# A minibinder against an Acetobacter YraN family protein

This site on a YraN family protein from Acetobacter posed a mixed chemical problem. Nonpolar side chains that needed covering lay among charged residues and backbone groups that needed polar partners, and an 85-residue minibinder had to serve both, mostly from one helix. None of the binders described here was made or assayed; their structures and binding effects are all predictions.

Target sequence: MQRTSHLASRSERGRIAWQSGVNAESVAEQALLSHGWTILLRRARTPAGEIDLVALKDGRLSFIEVKKRQTHTLAVQSISERQRIRIMNGAELLLASHPQWDYDSVAFDVIVVDASNTARRIRDVFWQS

Starting binder: EEEDEEDEELKREFGLSRAKFVFEHNVLRPILKALKSKLSPEELEELEIEMYEAFAELVEANGGKGDISEEEIKEAMQEVAKEFL

This is the structural model for those sequences.
Amino acid sequence: MQRTSHLASRSERGRIAWQSGVNAESVAEQALLSHGWTILLRRARTPAGEIDLVALKDGRLSFIEVKKRQTHTLAVQSISERQRIRIMNGAELLLASHPQWDYDSVAFDVIVVDASNTARRIRDVFWQS
Amino acid sequence: EEEDEEDEELKREFGLSRAKFVFEHNVLRPILKALKSKLSPEELEELEIEMYEAFAELVEANGGKGDISEEEIKEAMQEVAKEFL
């Protein structure tokens, strides 16, 4: 992401890049679309919280948390149990309210977007405790 | 130490919630869906009840804990479903 950096300070560029949750979610969405996923919901609000993306591919329905890479990002492998429970509860509510979704399995994935706007999908991290 | 106990309780809660979620969405639903053309609506309802009972027994046999793999849950429920065919 070598933009117009000659005019912006390092902290301002960092602030702009990481203040925009929409930007990271858009990068993640485009990565999913380019790999054949169908996006079912964006920023889905539930009484249990917000789910960043819901996507479907080949009968696999994935509830996706998008994370921006930060200086202190050991957090991917240590998503709190409280957050995992909240995300599962939100997923249950969305599944109940969308009985028309035709799926064979449900997964929970994390997509990490780095400063270069490269998205990487990380499987299994959500289920590991 | 009090935080350690809360973490262990949350891990237990997550494990049970995960096991139930996996049972319902990744095992029960696909089995009922695959058998929809082979069983009557009454048989499907009975099978669903039997699988819920078998899942509860599986958790109880595991000491009331949810650290049961998706494969273990699937294998147990497939055995239940075979009795309906």
């Amino acid at each position: 992401m070598q933009r117009t950096s000659h005019l912006a300070s390092r902290s301002e560029r960092g602030r702009i890049a990481w203040q925009s949750g929409v930007n990271a979610e858009s990068v993640a969405e485009q990565a999913l679309l380019s790999h054949g996923w169908t996006i079912l919901l964006r920023r889905a609000r539930t009484p249990a919280g917000e789910i960043d993306l819901v996507a479907l591919k080949d009968g696999r329905l994935s509830f996706i948390e998008v994370k921006k890479r930060q200086t202190h990002t050991l957090a991917v492998q240590s998503i709190s149990e409280r957050q995992r429970i909240r995300i599962m509860n939100g997923a249950e509510l969305l599944l109940a309210s969308h009985p028309q979704w035709d799926y064979d399995s449900v997964a929970f994935d994390v997509i990490v977007v780095d400063a270069s706007n490269t998205a990487r999908r990380i499987r299994d991290v959500f289920w590991q405790s | 130490e009090e935080e350690d106990e809360e973490d262990e309780e949350l891990k237990r809660e997550f494990g049970l919630s995960r096991a139930k979620f996996v049972f319902e969405h990744n095992v029960l639903r696909p089995i009922l869906k695959a058998l929809k053309s082979k069983l009557s609506p009454e048989e499907l309802e009975e099978l669903e009840i039997e699988m819920y009972e078998a899942f509860a027994e599986l958790v109880e046999a595991n000491g009331g804990k949810g650290d049961i793999s998706e494969e273990e849950i699937k294998e147990a429920m497939q055995e239940v479903a075979k009795e309906f065919l």

Each mutant was built on the template, meaning the best binder up to that point, and compared with it.

## Helix 1 against the target's Ile85 and Met88

In the presence of Leu10 to Arg, Phe14 to Leu, Pro30 to Arg and Lys33 to Met, predicted binding appeared greatly diminished. No reliable bound structure emerged. In the template, Phe14 had lain against the target's Glu81, Arg84, Ile85, Met88, Phe126 and Trp127, while Lys33 paired with its Asp102 and Asp104. Losing the ring and that charge may both have hurt.

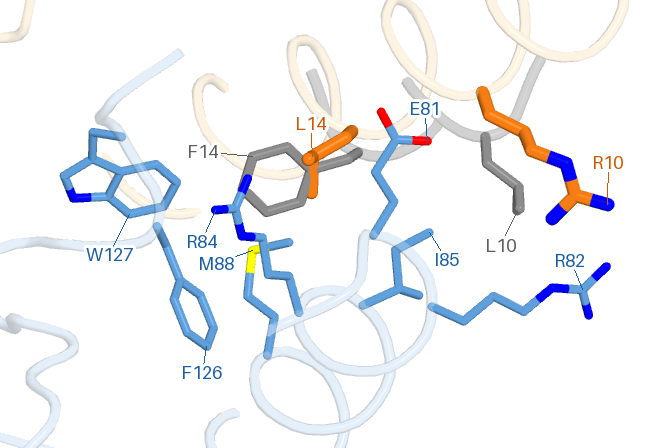
Phe14 to Leu and Leu10 to Arg near the target's Glu81, Ile85 and Met88, with old side chains gray, new ones orange and target residues blue. Throughout, dashed lines are the polar contacts of just the one model drawn; only those that persist from model to model count as bonds in the text.

Phe14 to Tyr with Ser17 to Arg was predicted to give a better binder, and it became the template. Tyr14 kept most of the ring's packing and added a hydrogen bond to the backbone of the target's Phe126, presumably through its hydroxyl. Ser17 had only grazed the target's Met88, whereas Arg17 reached Asn89 with a hydrogen bond. Either could have supplied the gain.

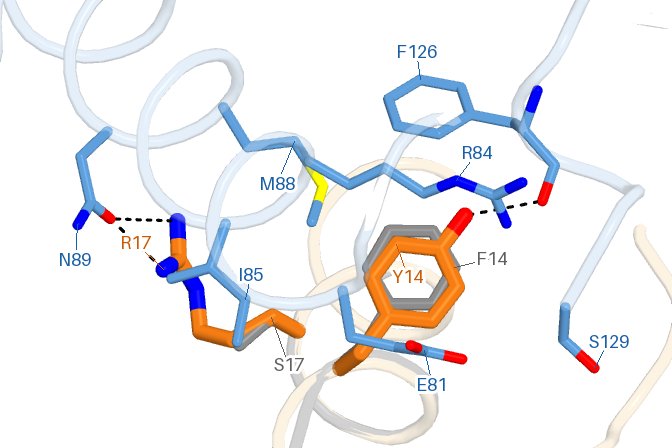
Phe14 to Tyr and Ser17 to Arg beside the target's Met88, Asn89 and Phe126.

With Tyr14 to Leu and Arg18 to Ser, affinity was expected to fall. Leu14 still met the target's Glu81, Arg84 and Ile85, but lost Met88 and Phe126, including the backbone hydrogen bond. Ser18 touched the target's Trp127 as Arg18 had, so the shorter reach at position 14 seemed the likelier cause.

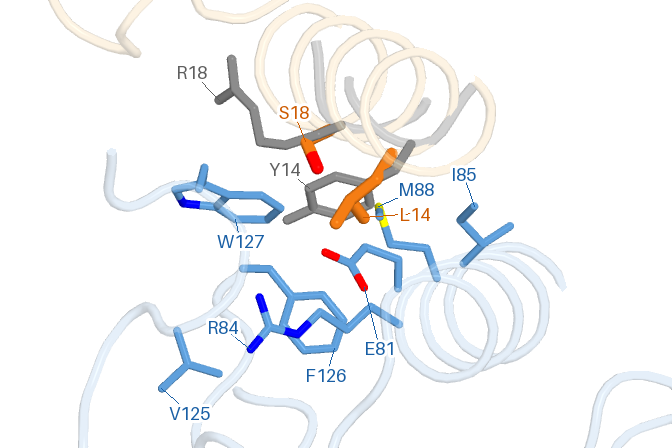
Tyr14 to Leu and Arg18 to Ser near the target's Met88, Phe126 and Trp127.

Tyr14 to Ser and Lys33 to Glu probably left the binder holding the target far less tightly, by the prediction. Ser14 hydrogen-bonded to the target's Glu81 but gave up Arg84, Met88 and Phe126. Glu33 lost the salt bridges to the target's Asp102 and Asp104, which would tend to repel another acid.

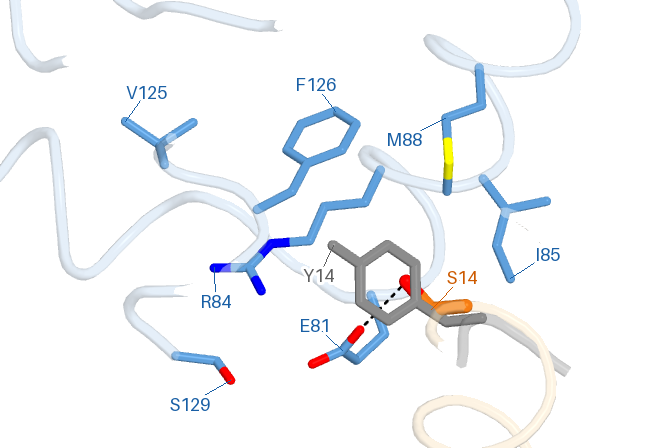
Tyr14 to Ser among the target's Glu81, Ile85, Met88 and Phe126.

## The strand at the target's Val106 and the middle of helix 1

With Asn26 to Gln alone, modelled binding appeared sharply diminished. Gln26 retained the packing on the target's Ser105 and the hydrogen bond to the Val106 backbone. It also packed on Val106, which the binder's His25 ceased to do. The extra methylene may have crowded a closely fitted spot, although the contacts hardly explained so large a drop.

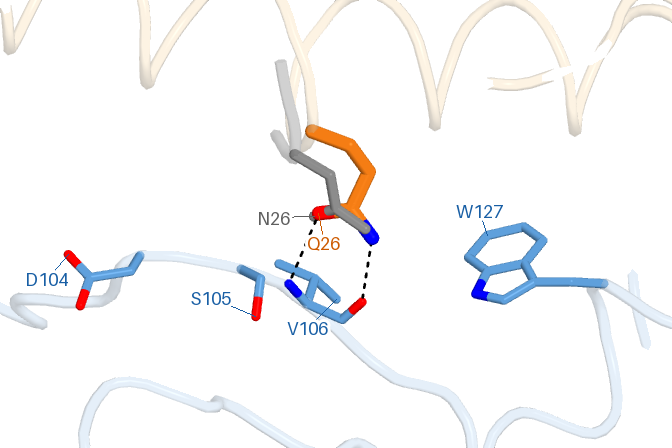
Asn26 to Gln beside the target's Ser105 and Val106.

Tyr14 to Ser, Asn26 to His, Pro30 to Arg and Ile68 to Lys made what was predicted to be a much worse binder. Ser14 again traded broad packing for a hydrogen bond to the target's Glu81. His26 preserved the asparagine's contacts, Arg30 only brushed the target's Asp104 as proline had, and loop position 68 stayed out of contact. The missing tyrosine was the most visible loss.

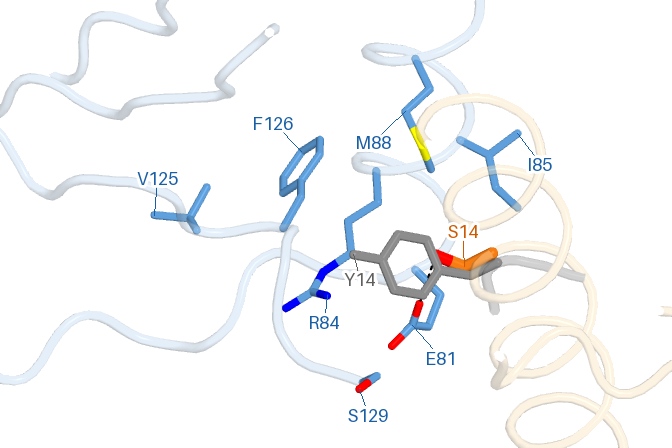
Tyr14 to Ser near the target's Glu81, Arg84 and Ile85.

When the binder carried Tyr14 to His, Arg18 to Met, Phe21 to Asp and Glu70 to Asp, its computed affinity fell steeply. The complex could not be modelled with confidence. Phe21 had covered the target's Met88, Ala91, Leu95, Val106 and Phe108, close to Glu92. A carboxylate would be costly to bury on that greasy patch, though it was never tried alone.

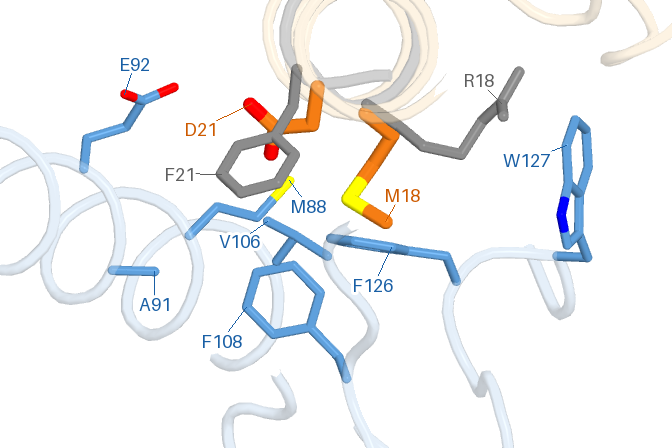
Phe21 to Asp and Arg18 to Met, laid onto the template's pose, near the target's Met88, Val106, Phe108 and Trp127.

Leu10 to Tyr, Glu13 to Tyr, His25 to Arg and Asn26 to His together were expected to leave the binder bound much more loosely. This mutant also lacked a trustworthy pose. His25 had hydrogen-bonded to the target's Glu92 and Tyr103 while resting on Leu95 and Val106. Larger side chains here and at position 26 may not have fitted, but the tyrosines could also have contributed.

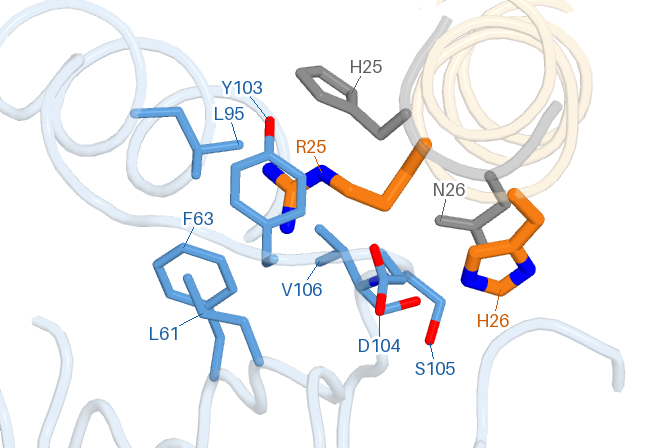
His25 to Arg and Asn26 to His, laid onto the template's pose, near the target's Leu95, Tyr103 and Val106.

## The target's acidic loop and the edges of the site

In the presence of Leu10 to Tyr, Arg29 to Lys, Lys33 to Ala and Glu70 to Gln, predicted binding appeared diminished. Tyr10 hydrogen-bonded to the target's Arg82 but lost the leucine's packing on Glu81 and Ile85. Lys29 held the backbone of the target's Tyr103 and released that of Trp101, while position 70 still only skimmed Trp127. Ala33 could form no salt bridges with the loop's aspartates, a plausible part of the decline.

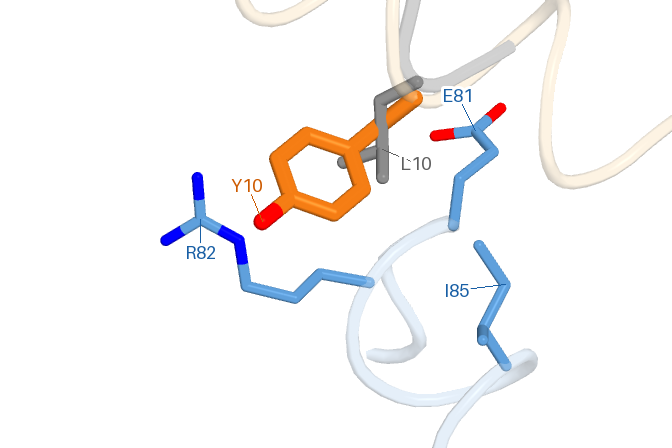
Leu10 to Tyr beside the target's Glu81, Arg82 and Ile85.

Arg29 to His alone gave a better binder in the prediction and was carried forward. His29 kept the packing on the target's Tyr103 and the hydrogen bond to its backbone, but dropped the bond to Trp101, which was evidently dispensable. The contacts did not explain the gain. A compact ring may cost less to hold in place than a long, flexible arginine.

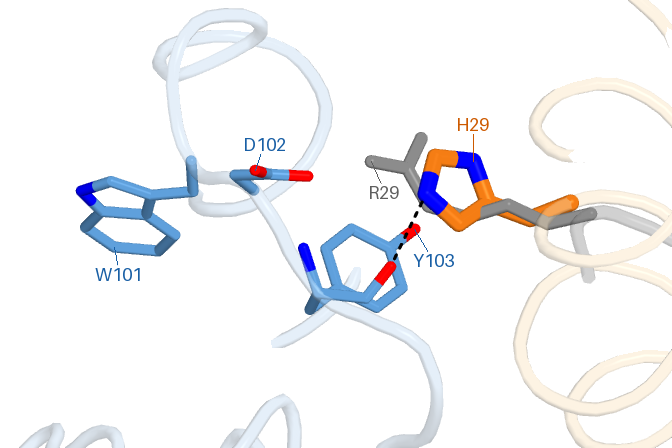
Arg29 to His beside the target's Trp101, Asp102 and Tyr103.

## Around the target's Phe126 and Trp127

With Arg17 to Thr, Val22 to Phe, Glu48 to Lys and Glu70 to Gln, affinity was predicted to rise, and this mutant became the template. Thr17 stayed on the target's Met88 without the hydrogen bond to Asn89. Phe22 replaced valine against the target's Trp127, offering it an aromatic partner, and Gln70 from helix 3 now packed there too. Position 48 in helix 2 remained out of contact.

The binder's unchanged Arg18 gained packing on the target's Met88 and Phe126 and a hydrogen bond to the Phe126 backbone, while Phe21 left Glu92 and Trp127. The benefit may have come from this rearrangement, and no single mutation could be credited.

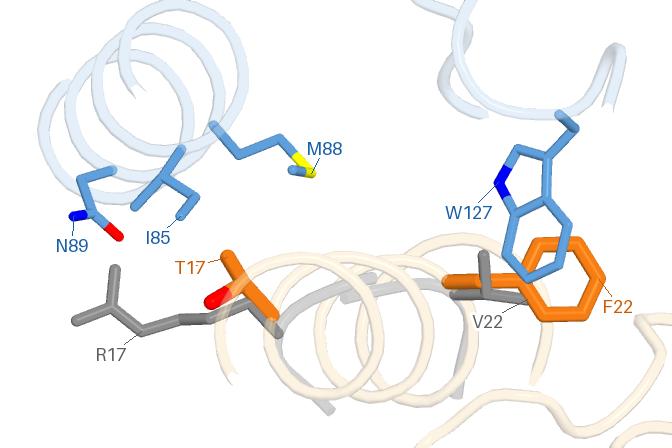
Arg17 to Thr and Val22 to Phe near the target's Met88, Asn89 and Trp127.

Glu13 to Ala, Thr17 to Ser, Phe22 to Val and His29 to Arg probably left the binder far less tightly bound, according to the model. The smaller Ala13 and Ser17 scarcely reached the target's Ile85 and Met88. Val22 still touched the target's Trp127, but the binder's Arg18 lost Phe126 and its His25 lost Val106. Arg29 regained the bond to the target's Trp101 backbone, apparently too little to offset the thinner packing.

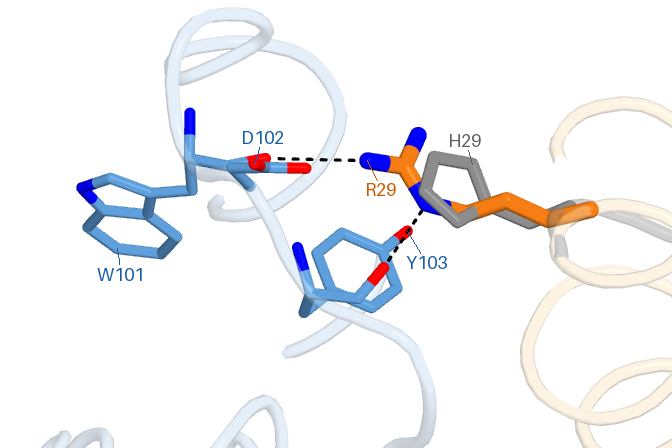
His29 to Arg near the target's Trp101, Asp102 and Tyr103.

With Lys11 to Pro, Arg18 to Gln, Asn26 to Ile and His29 to Tyr, computed binding appeared greatly diminished. No dependable pose was obtained, so the causes could only be inferred. Proline could have disrupted helix 1, glutamine might not reach the target's Phe126 as arginine had, and an isoleucine side chain cannot hydrogen-bond to the target's Val106 backbone.

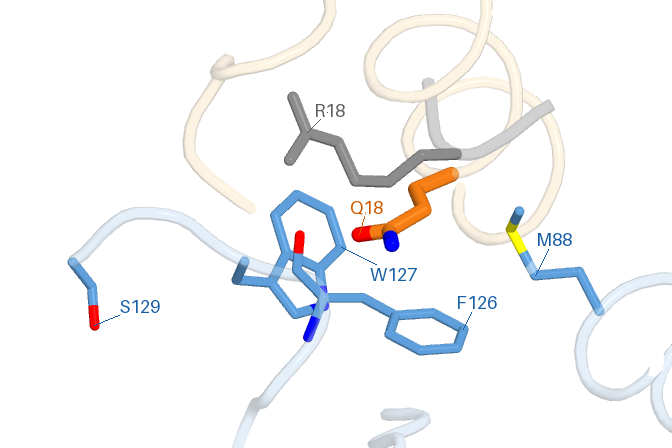
Arg18 to Gln near the target's Met88, Phe126 and Trp127.

## The binder's amino-terminal end

Glu1 to Asn was predicted to be an essentially neutral change and was not kept. Neither residue made lasting contact with the target from this terminal loop, so the lost charge probably had little to act on.

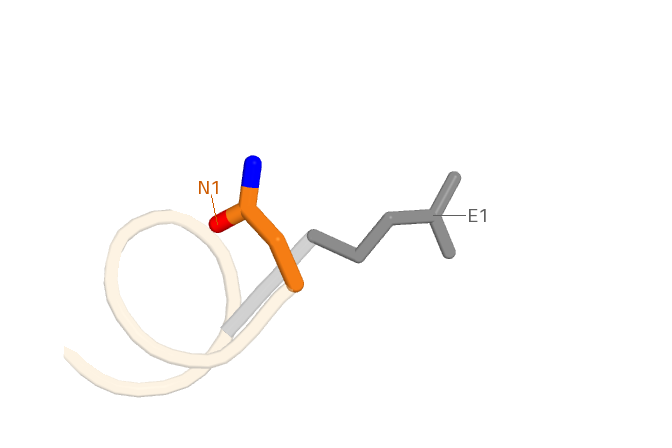
Glu1 to Asn, with no target residue close enough to be drawn.

When the binder carried Glu6 to Asp, its expected affinity held about steady, and the template stayed as it was. The mutation shortened an acidic side chain early in helix 1 that did not engage the target in either form.

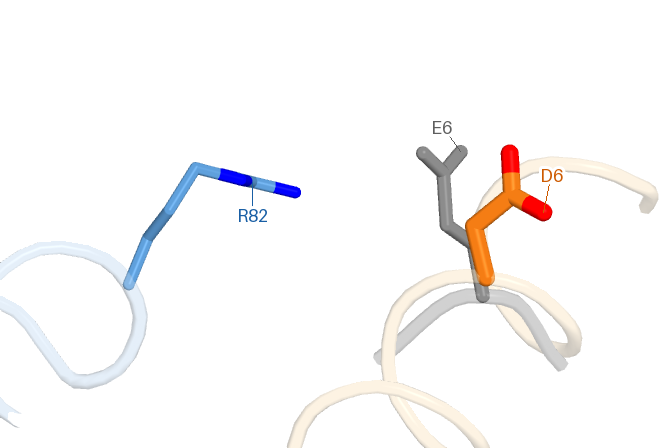
Glu6 to Asp and the target's Arg82.

Leu10 to Val left the binder about as tightly bound in the prediction and was not adopted. Valine packed on the target's Glu81 and Arg82 just as leucine did, suggesting that a smaller aliphatic side chain sufficed at this edge.

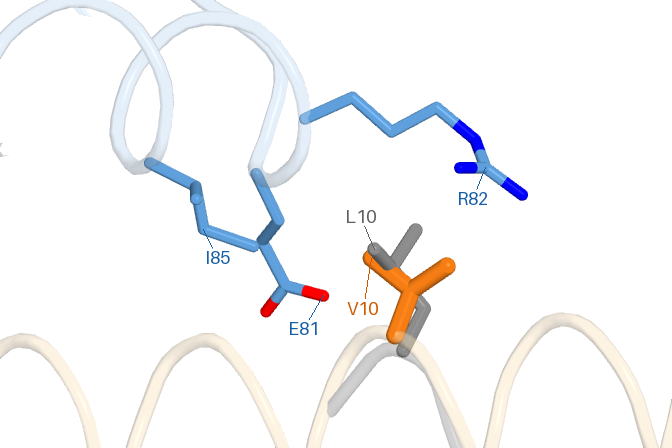
Leu10 to Val beside the target's Glu81, Arg82 and Ile85.

## What the predictions favored

The best design carried Phe14 to Tyr, Ser17 to Thr (by way of Arg), Val22 to Phe, Arg29 to His, Glu48 to Lys and Glu70 to Gln. It was predicted to bind far better than the starting binder, with a confidently modelled interface.

Final binder: EEEDEEDEELKREYGLTRAKFFFEHNVLHPILKALKSKLSPEELEELKIEMYEAFAELVEANGGKGDISQEEIKEAMQEVAKEFL

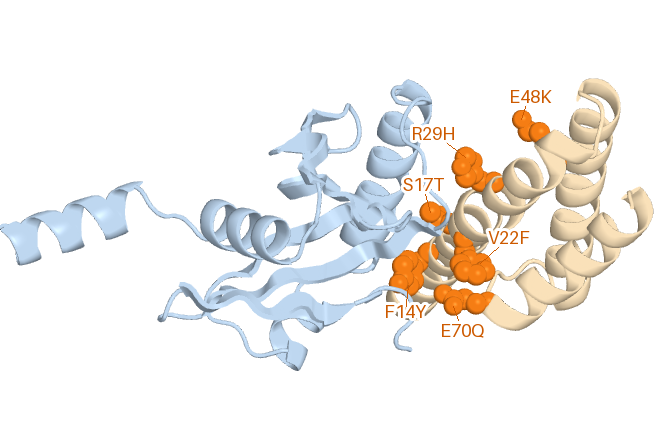
The whole final complex, with the target pale blue, the binder pale orange and side chains that differ from the start as orange spheres.

The predictions favored an aromatic core on helix 1. Tyr14 covered the target's Ile85 and Met88 and hydrogen-bonded to Arg84 and the Phe126 backbone, while Phe21 filled the nonpolar patch around Leu95, Val106 and Phe108. Glu13 and Thr17 supplied flanking packing, and Arg18, Phe22 and Gln70 gathered around the target's Trp127.

Farther along, the target suited compact polar side chains: His25 for its Glu92 and Tyr103, Asn26 for its Val106 backbone and His29 for its Tyr103 backbone. Its Asp102 and Asp104 were matched by the positive charge of Lys33.

The clearest change to avoid was lengthening Asn26 to Gln. Shrinking position 14, putting an acid at 21 and removing the positive charge at 33 also accompanied poorer predicted binding, though only in combination with other mutations. Conservative changes at positions 1, 6 and 10 made little predicted difference.